Mutating a nanobody against a putative integron gene cassette protein

The target is a putative integron gene cassette protein from bacteria: MVELTKEFLELEGVIARKSLLDAIQSDQSNPGCERRTFNFNLFDVEIDYVSGSVTVEDAISPCRDELVPLAAFLDVLRSV

The starting binder is a nanobody, with both chains numbered sequentially: QVQLVESGGGLVQPGGSLRLSCAASGFDFDDVTMGWYRQAPGKQRELVARFLEEGFGRYADSVKGRFTISGDNAKNTVYLQMNSLKPEDTAVYYCNAPDLSLGSSSGDYDYWGQGTQVTVSS

Modelled complex:
């Protein structure tokens, strides 16, 4: 279920994980954003707070993508 | 086979409270993000609250500070605690779950409950 998300974090590293966690924590305190997009070197990530979902897409091989609940995405971010 | 069943609606006076429940079956609770929408007569359906994780919900501006969404993974259930109710909260409240297994966050692929009426009137 979260296999591409784990690959994303392995390849993009600690800075991507920290950027995502910081942004999500900030969004929790600030209600103005419904959607947030991150363009990393190898992957694109979109968080949709209206649906509560996250899309992780391989920017080089765009047929490779993964749609997960935000809670599952956060669990992966926290477990590394 | 997916079912969403709402309960807890009713008639309440302004300033009152209600607690809505939505029980889900037919999918893994970890694979969905449960939420509440409402539709008043003559208006479009609008997001009220989305359960993102325990202690983290997304709320419409009109209900912030008054409504709280929570979840119980063991029961595959989300709750909406509605406090300080106003007449403008009168609507049919719908439980919602996007079907993430189809690779889409569009409302066209979402699951919906039957709705439960909330009426706030003196």
């Amino acid at each position: 279920m979260v296999e591409l998300t784990k690959e994303f974090l392995e390849l993009e590293g600690v800075i991507a994980r920290k950027s995502l966690l910081d942004a999500i924590q900030s969004d929790q305190s600030n209600p103005g954003c419904e959607r947030r997009t991150f363009n990393f070197n190898l992957f694109d990530v979109e968080i949709d707070y209206v649906s509560g979902s996250v899309t992780v897409e391989d920017a080089i091989s765009p047929c490779r993508d993964e749609l997960v609940p935000l809670a599952a995405f956060l669990d992966v971010l926290r477990s590394v | 086979q997916v079912q969403l069943v709402e309960s807890g609606g009713g008639l309440v006076q302004p300033g009152g409270s209600l607690r809505l429940s939505c029980a889900a079956s037919g999918f893994d609770f970890d694979d969905v993000t449960m939420g509440w929408y409402r539709q008043a007569p003559g208006k479009q359906r609008e997001l009220v609250a989305r359960f993102l994780e325990e202690g983290f919900g997304r709320y419409a501006d009109s209900v912030k500070g008054r409504f709280t969404i929570s979840g119980d993974n063991a029961k595959n259930t989300v709750y909406l605690q509605m406090n300080s109710l106003k007449p403008e909260d009168t609507a049919v409240y719908y439980c919602n779950a996007p079907d993430l297994s189809l690779g889409s966050s569009s409302g066209d692929y979402d699951y919906w409950g039957q709705g439960t009426q909330v009426t706030v009137s003196s």

All structures and outcomes here are computed predictions, with no binding measurements behind them.

The binder's Gly103, in CDR3, grazes target Leu67. If the G103F variant were made, would it lose grip in the model? Prediction: yes, its grip loosens greatly. No reliable binding pose emerges, so its contacts are unknown. A bulky ring may not fit where glycine lets the loop approach closely.

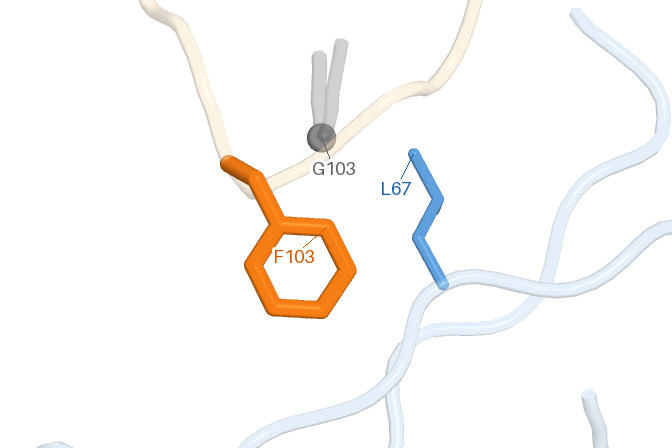
G103F overlaid on the earlier pose near target Leu67, with the old residue gray, the new one orange and the target blue. In every panel, a dashed line is a polar contact in that particular model; a bond that most other predictions lack is treated as absent in the text.

The binder's Arg50, in CDR2, hydrogen-bonds to the backbone of target Val50 and rests against Val50 and Ser51. What does R50K do to predicted affinity? Prediction: it lowers it sharply, leaving the pose uncertain. Lysine keeps the positive charge, so arginine's reach and flat hydrogen-bonding tip are probably what matter.

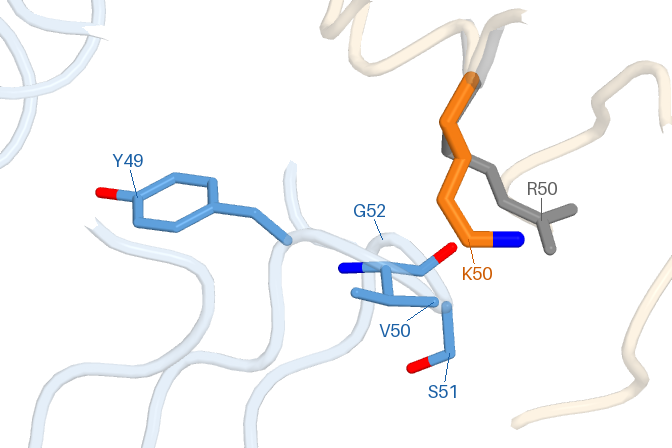
R50K overlaid on the earlier pose, with target Tyr49, Val50, Ser51 and Gly52.

The binder's Gly55, in CDR2, hydrogen-bonds through its backbone to target Gln28. Is G55S expected to lose or gain affinity relative to the current lead, still the starting design? Prediction: it loses a great deal, and no dependable complex forms. The contacts do not explain this, though the turn may need a backbone shape that glycine adopts most easily.

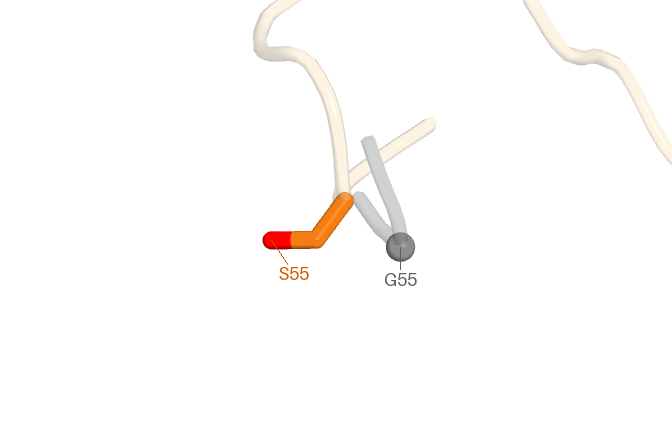
G55S overlaid on the earlier pose, with no target residue near enough to draw.

The binder's Phe56, in CDR2, lies against target Ile24, Gln28 and Tyr49. In CDR3, Leu100 meets target Ser53, Leu67 and Pro69, while Ser104 brushes Leu67. Do F56P, L100I and S104A together reduce the modelled hold? Prediction: yes, severely, and the binder cannot be placed with confidence. Proline removes an aromatic ring and constrains the backbone, a plausible cause, but the three effects cannot be separated.

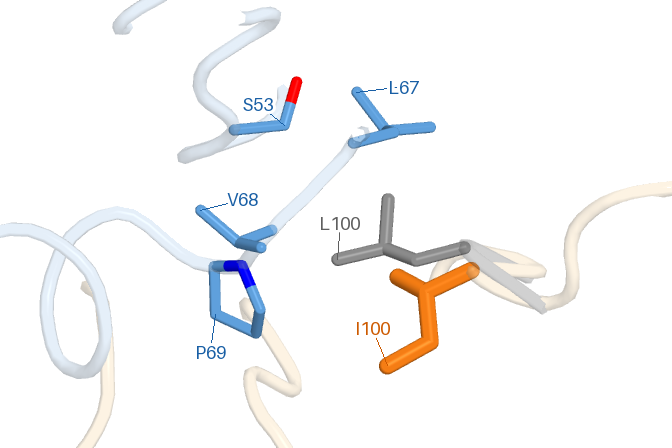
L100I overlaid on the earlier pose, with target Ser53, Leu67, Val68 and Pro69.

Return to the binder's Arg50, with its hydrogen bond to the target's Val50 backbone. Does R50L make a better, worse or equivalent binder in the model? Prediction: a far worse binder, with no settled pose. Leucine's side chain cannot donate a hydrogen bond. Taken with lysine, this suggests that neither hydrophobic bulk nor charge alone replaces arginine.

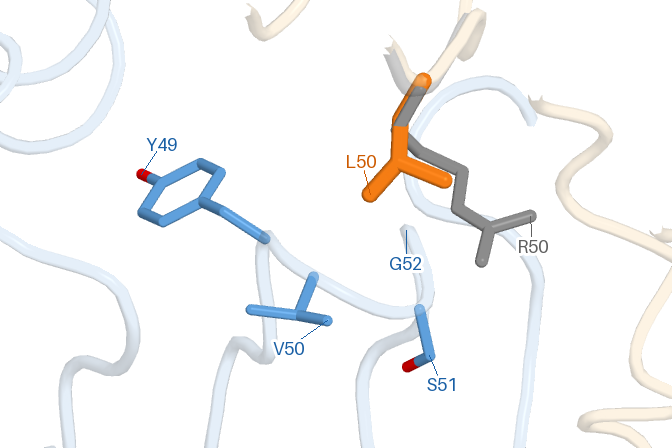
R50L overlaid on the earlier pose, with target Tyr49, Val50, Ser51 and Gly52.

The binder's Leu52, in CDR2, touches target Tyr49 and Leu70, and Phe56 also leans on Tyr49. Ser105, in CDR3, has no lasting contact. Do L52E, F56Y and S105R together improve predicted binding? Prediction: no, it is much worse, and the docking is uncertain. A charged glutamate against hydrophobic side chains could be costly, although this variant isolates no single mutation.

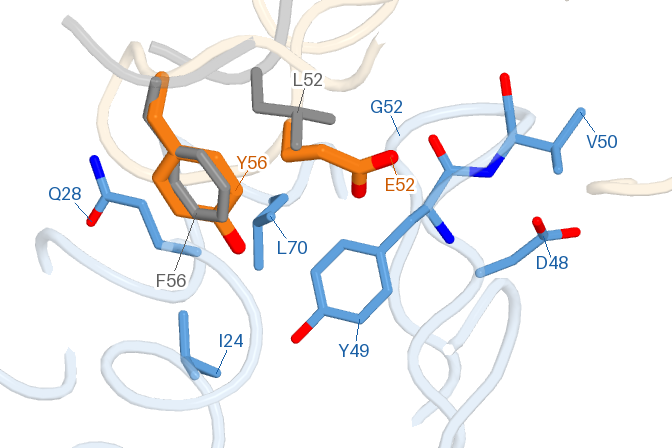
F56Y and L52E overlaid on the earlier pose, with target residues including Ile24, Gln28, Tyr49 and Leu70.

The binder's Phe56 spans target Ile24 and Gln28, on a helix, and Tyr49, on a loop. Would F56L alone loosen the modelled grip? Prediction: yes, drastically, with no trustworthy pose. Leucine is hydrophobic too, but it is smaller and lacks a flat ring, so it probably covers this patch poorly.

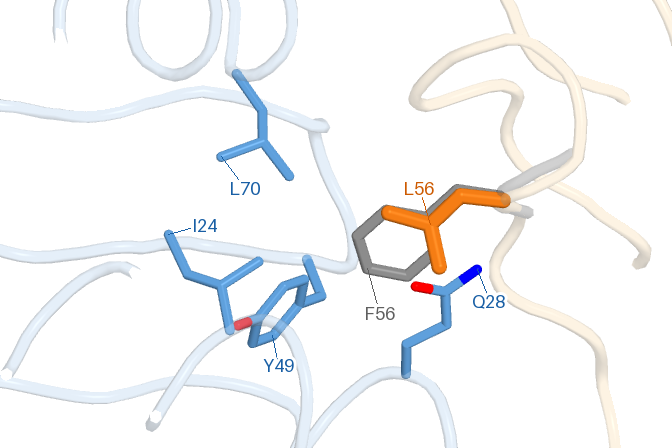
F56L overlaid on the earlier pose, with target Ile24, Gln28, Tyr49 and Leu70.

Stay with the binder's Phe56, against target Ile24, Gln28 and Tyr49. What does F56E do to computed affinity? Prediction: it lowers it steeply, and the pose is again unresolved. Glutamate gives up the ring and likely brings a charge into a largely nonpolar patch with nothing to balance it.

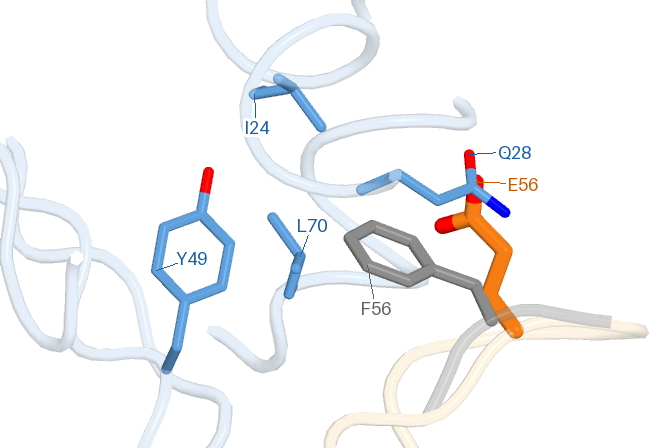
F56E overlaid on the earlier pose, with target Ile24, Gln28, Tyr49 and Leu70.

The binder's Thr33, in CDR1, hydrogen-bonds to the backbone of target Ser51 and sits against Gly52 and Pro69. Does T33N lose or gain predicted affinity? Prediction: it loses heavily, with no convincing placement on the target. Asparagine can also hydrogen-bond, but its amide reaches farther and it lacks threonine's methyl group, so it may fit this spot badly.

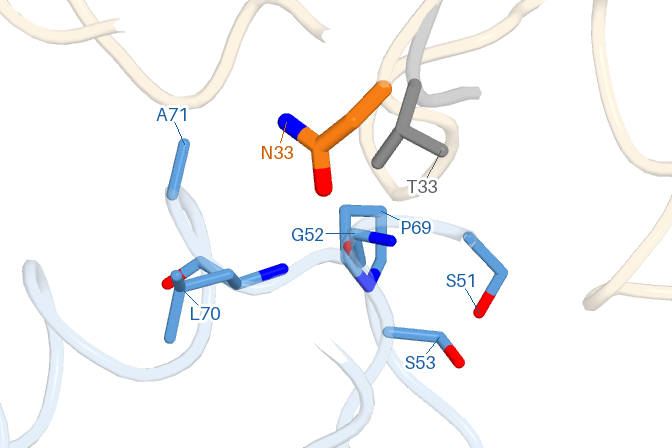
T33N overlaid on the earlier pose, with target residues including Ser51, Gly52 and Pro69.

The binder's Arg58, in CDR2, forms a salt bridge with target Glu34 and touches Tyr49. Does R58Y reduce the modelled hold? Prediction: no, the hold becomes much firmer, and this variant becomes the current lead. Tyr58 lies against target Cys33, Glu34 and Tyr49. Its rigid ring apparently gains more by covering these loops than the salt bridge supplied, perhaps because water weakens exposed charge pairs.

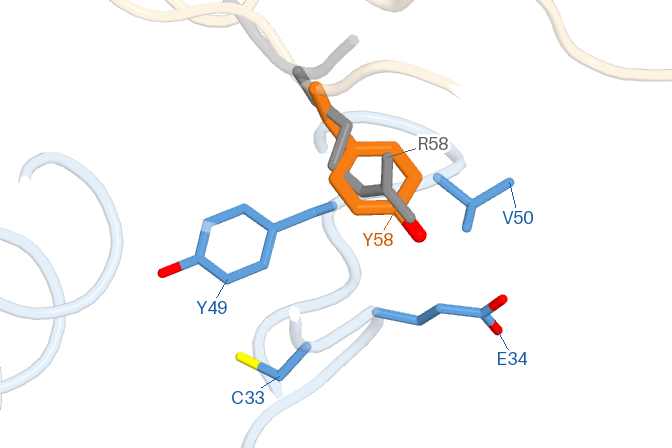
R58Y with target Cys33, Glu34, Tyr49 and Val50.

The binder's Pro98, in CDR3, rests on target Ser51. Is P98V expected to be better, worse or equivalent? Prediction: a better binder, so Val98 joins Tyr58 in the current lead. Valine makes no persistent target contact, so contacts do not account for the gain. Removing proline's backbone constraint may let CDR3 settle more favorably.

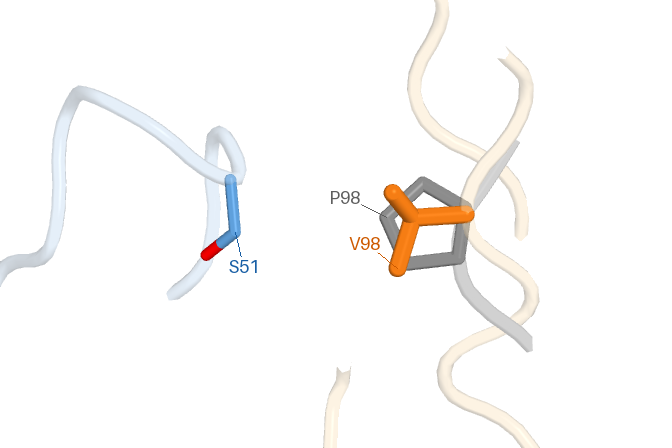
P98V with target Ser51.

In the current lead, the binder's Leu100 contacts target Ser53, Leu67, Val68 and Pro69. Does L100F improve predicted binding? Prediction: no, it stays about the same, and leucine remains. Phe100 keeps those contacts except Val68, while the binder's Gly103 gains a backbone-to-backbone hydrogen bond with target Leu67. These strands seem to accept either hydrophobic side chain without rewarding extra size.

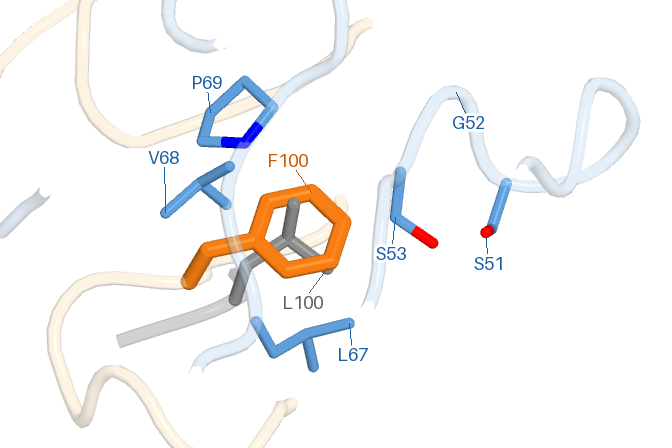
L100F with target residues including Ser53, Leu67, Val68 and Pro69.

The binder's Ser104 only skims target Leu67. If S104R were made, would the modelled grip loosen? Prediction: no, it is essentially unchanged, and the mutation is not kept. Arg104 reaches target Asp65 and forms a salt bridge. At the interface's edge, that pairing may only repay the cost of ordering a long, flexible side chain.

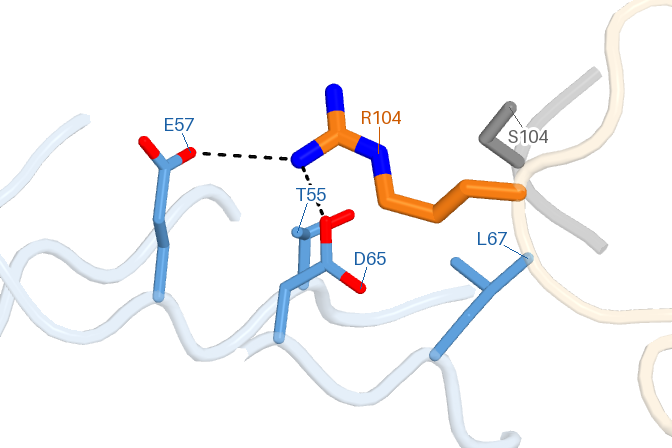
S104R with target Thr55, Glu57, Asp65 and Leu67.

The binder's Glu53, in CDR2, forms a salt bridge with target Arg78. What does E53D do to predicted affinity? Prediction: nothing meaningful, so glutamate stays. Asp53 retains the bridge and settles against target Ala71 and Leu74. Either acid can evidently reach Arg78 on this helix, which probably explains the tie.

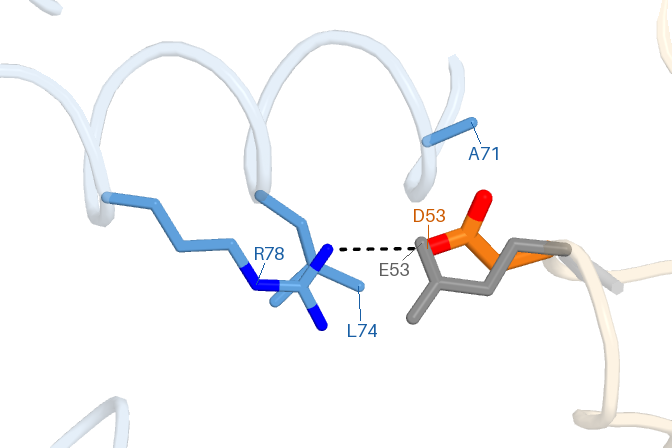
E53D with target Ala71, Leu74 and Arg78.

The binder's Phe56 still meets target Ile24, Gln28 and Tyr49, while Ser105 and Asp108, in CDR3, have no stable contacts. Do F56W, S105R and D108A together lose or gain computed affinity? Prediction: they gain, and all three enter the current lead. Trp56 keeps the old contacts and adds target Leu70, Arg105 forms a salt bridge with target Glu57, and Ala108 lightly touches Leu67. The binder's Gly103 also gains a backbone hydrogen bond to Leu67. A broader ring and a more positive loop beside acidic target residues could both help, but no mutation can be credited alone.

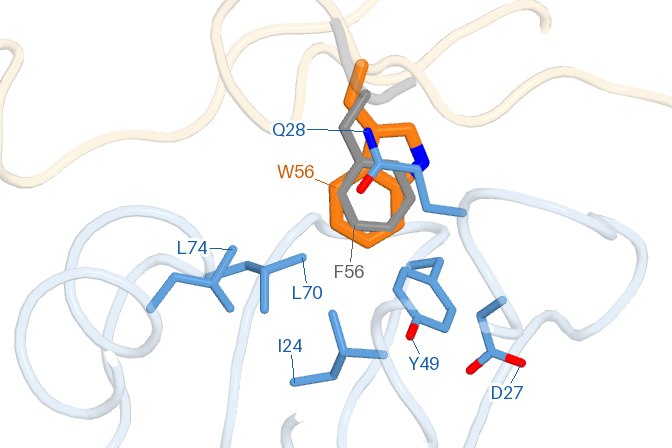
F56W with target residues including Ile24, Gln28, Tyr49 and Leu70.

The binder's Asp31, in CDR1, touches target Met1. Arg50 bonds to the target's Val50 backbone and contacts Val50 through Gly52, while Tyr58 covers target Glu34, Tyr49 and Val50. Do D31E, R50A and Y58D together reduce the predicted hold? Prediction: yes, enormously, and no credible pose remains. Losing Arg50 fits the earlier setbacks there, and Asp58 might repel Glu34, but each mutation's share is unknown.

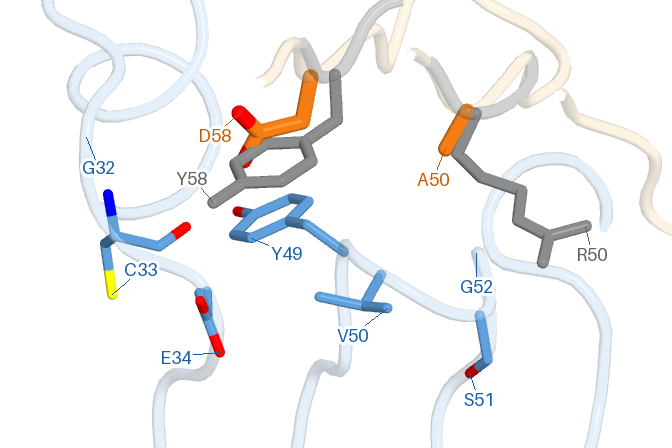
Y58D and R50A overlaid on the earlier pose, with target residues including Glu34, Tyr49, Val50 and Ser51.

The binder's Leu52 nestles against target Tyr49 and Leu70. Is L52Q better, worse or equivalent in the model? Prediction: a worse binder, so leucine stays. Gln52 still touches Leu70 but trades its packing against Tyr49 for a hydrogen bond to that residue's backbone. The new bond probably cannot make up for lost hydrophobic contact and the cost of stripping water from an amide.

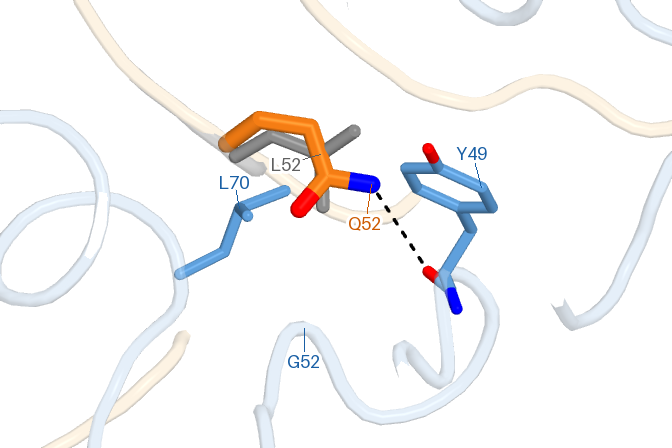
L52Q with target Tyr49, Gly52 and Leu70.

With Arg105 now beside it, the binder's Ser104 makes glancing contact with target Asp65 and Leu67. Does S104R improve predicted binding in this setting? Prediction: no, it is about the same, and serine is retained. Arg104 merely grazes the same residues, this time without a salt bridge. A tie with or without that bridge suggests this side chain contributes little.

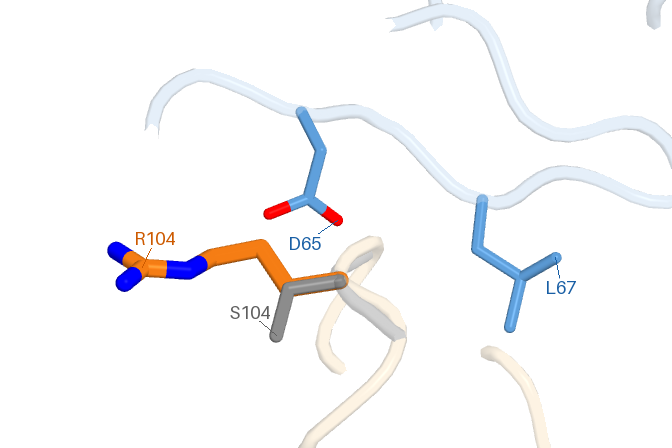
S104R with target Asp65 and Leu67.

The binder's Leu52 touches target Tyr49 and Leu70, Tyr58 lies over target Glu34, Tyr49 and Val50, and Gly103 shares a backbone hydrogen bond with target Leu67. Would L52W, Y58K and G103F together loosen the modelled grip? Prediction: yes, greatly, leaving the complex undefined. G103F was very damaging alone in the starting design and could suffice here. Crowding at 52 and losing the ring at 58 may add to it.

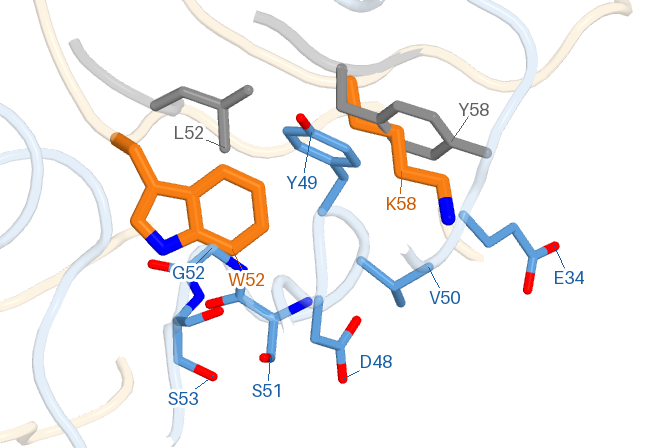
Y58K and L52W overlaid on the earlier pose, with target residues including Glu34, Tyr49, Val50 and Ser51.

The best design carries F56W, R58Y, P98V, S105R and D108A. It has a confidently modelled interface and is predicted to bind far better than the start: QVQLVESGGGLVQPGGSLRLSCAASGFDFDDVTMGWYRQAPGKQRELVARFLEEGWGYYADSVKGRFTISGDNAKNTVYLQMNSLKPEDTAVYYCNAVDLSLGSRSGAYDYWGQGTQVTVSS

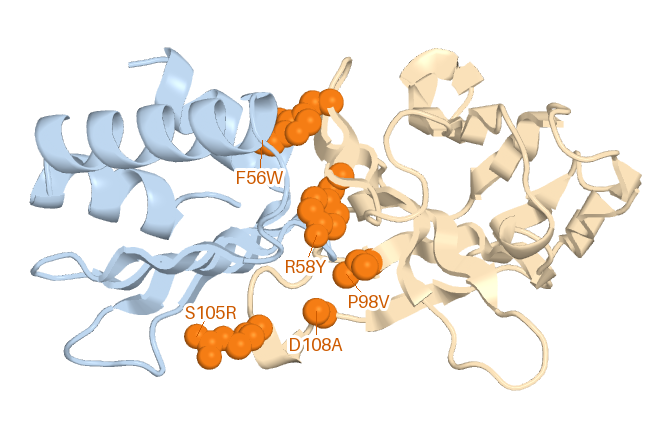
The final complex, with the target pale blue, the binder pale orange and the mutated side chains as orange spheres.

The predictions favor a binder that anchors on the backbone of the target's Val50 and Ser51, using arginine at binder position 50 and threonine at 33. Around target Tyr49, they favor hydrophobic and aromatic cover: leucine at binder position 52, a large ring such as tryptophan or phenylalanine at 56, and tyrosine at 58. Leucine or phenylalanine at 100 suits target Leu67 and Pro69, and either acid at 53 pairs with target Arg78. Valine is preferred over proline at 98, for reasons the contacts leave open. Arginine at 105 can reach target Glu57, though its benefit appears only alongside other mutations.

The predictions argue against replacing the binder's Arg50 or Thr33, even conservatively, adding side chains at Gly55 or Gly103, making position 52 polar, or removing the ring at 56. An extra hydrogen bond or salt bridge does not guarantee a predicted gain, and the largest single improvement comes from exchanging a salt bridge for aromatic contact.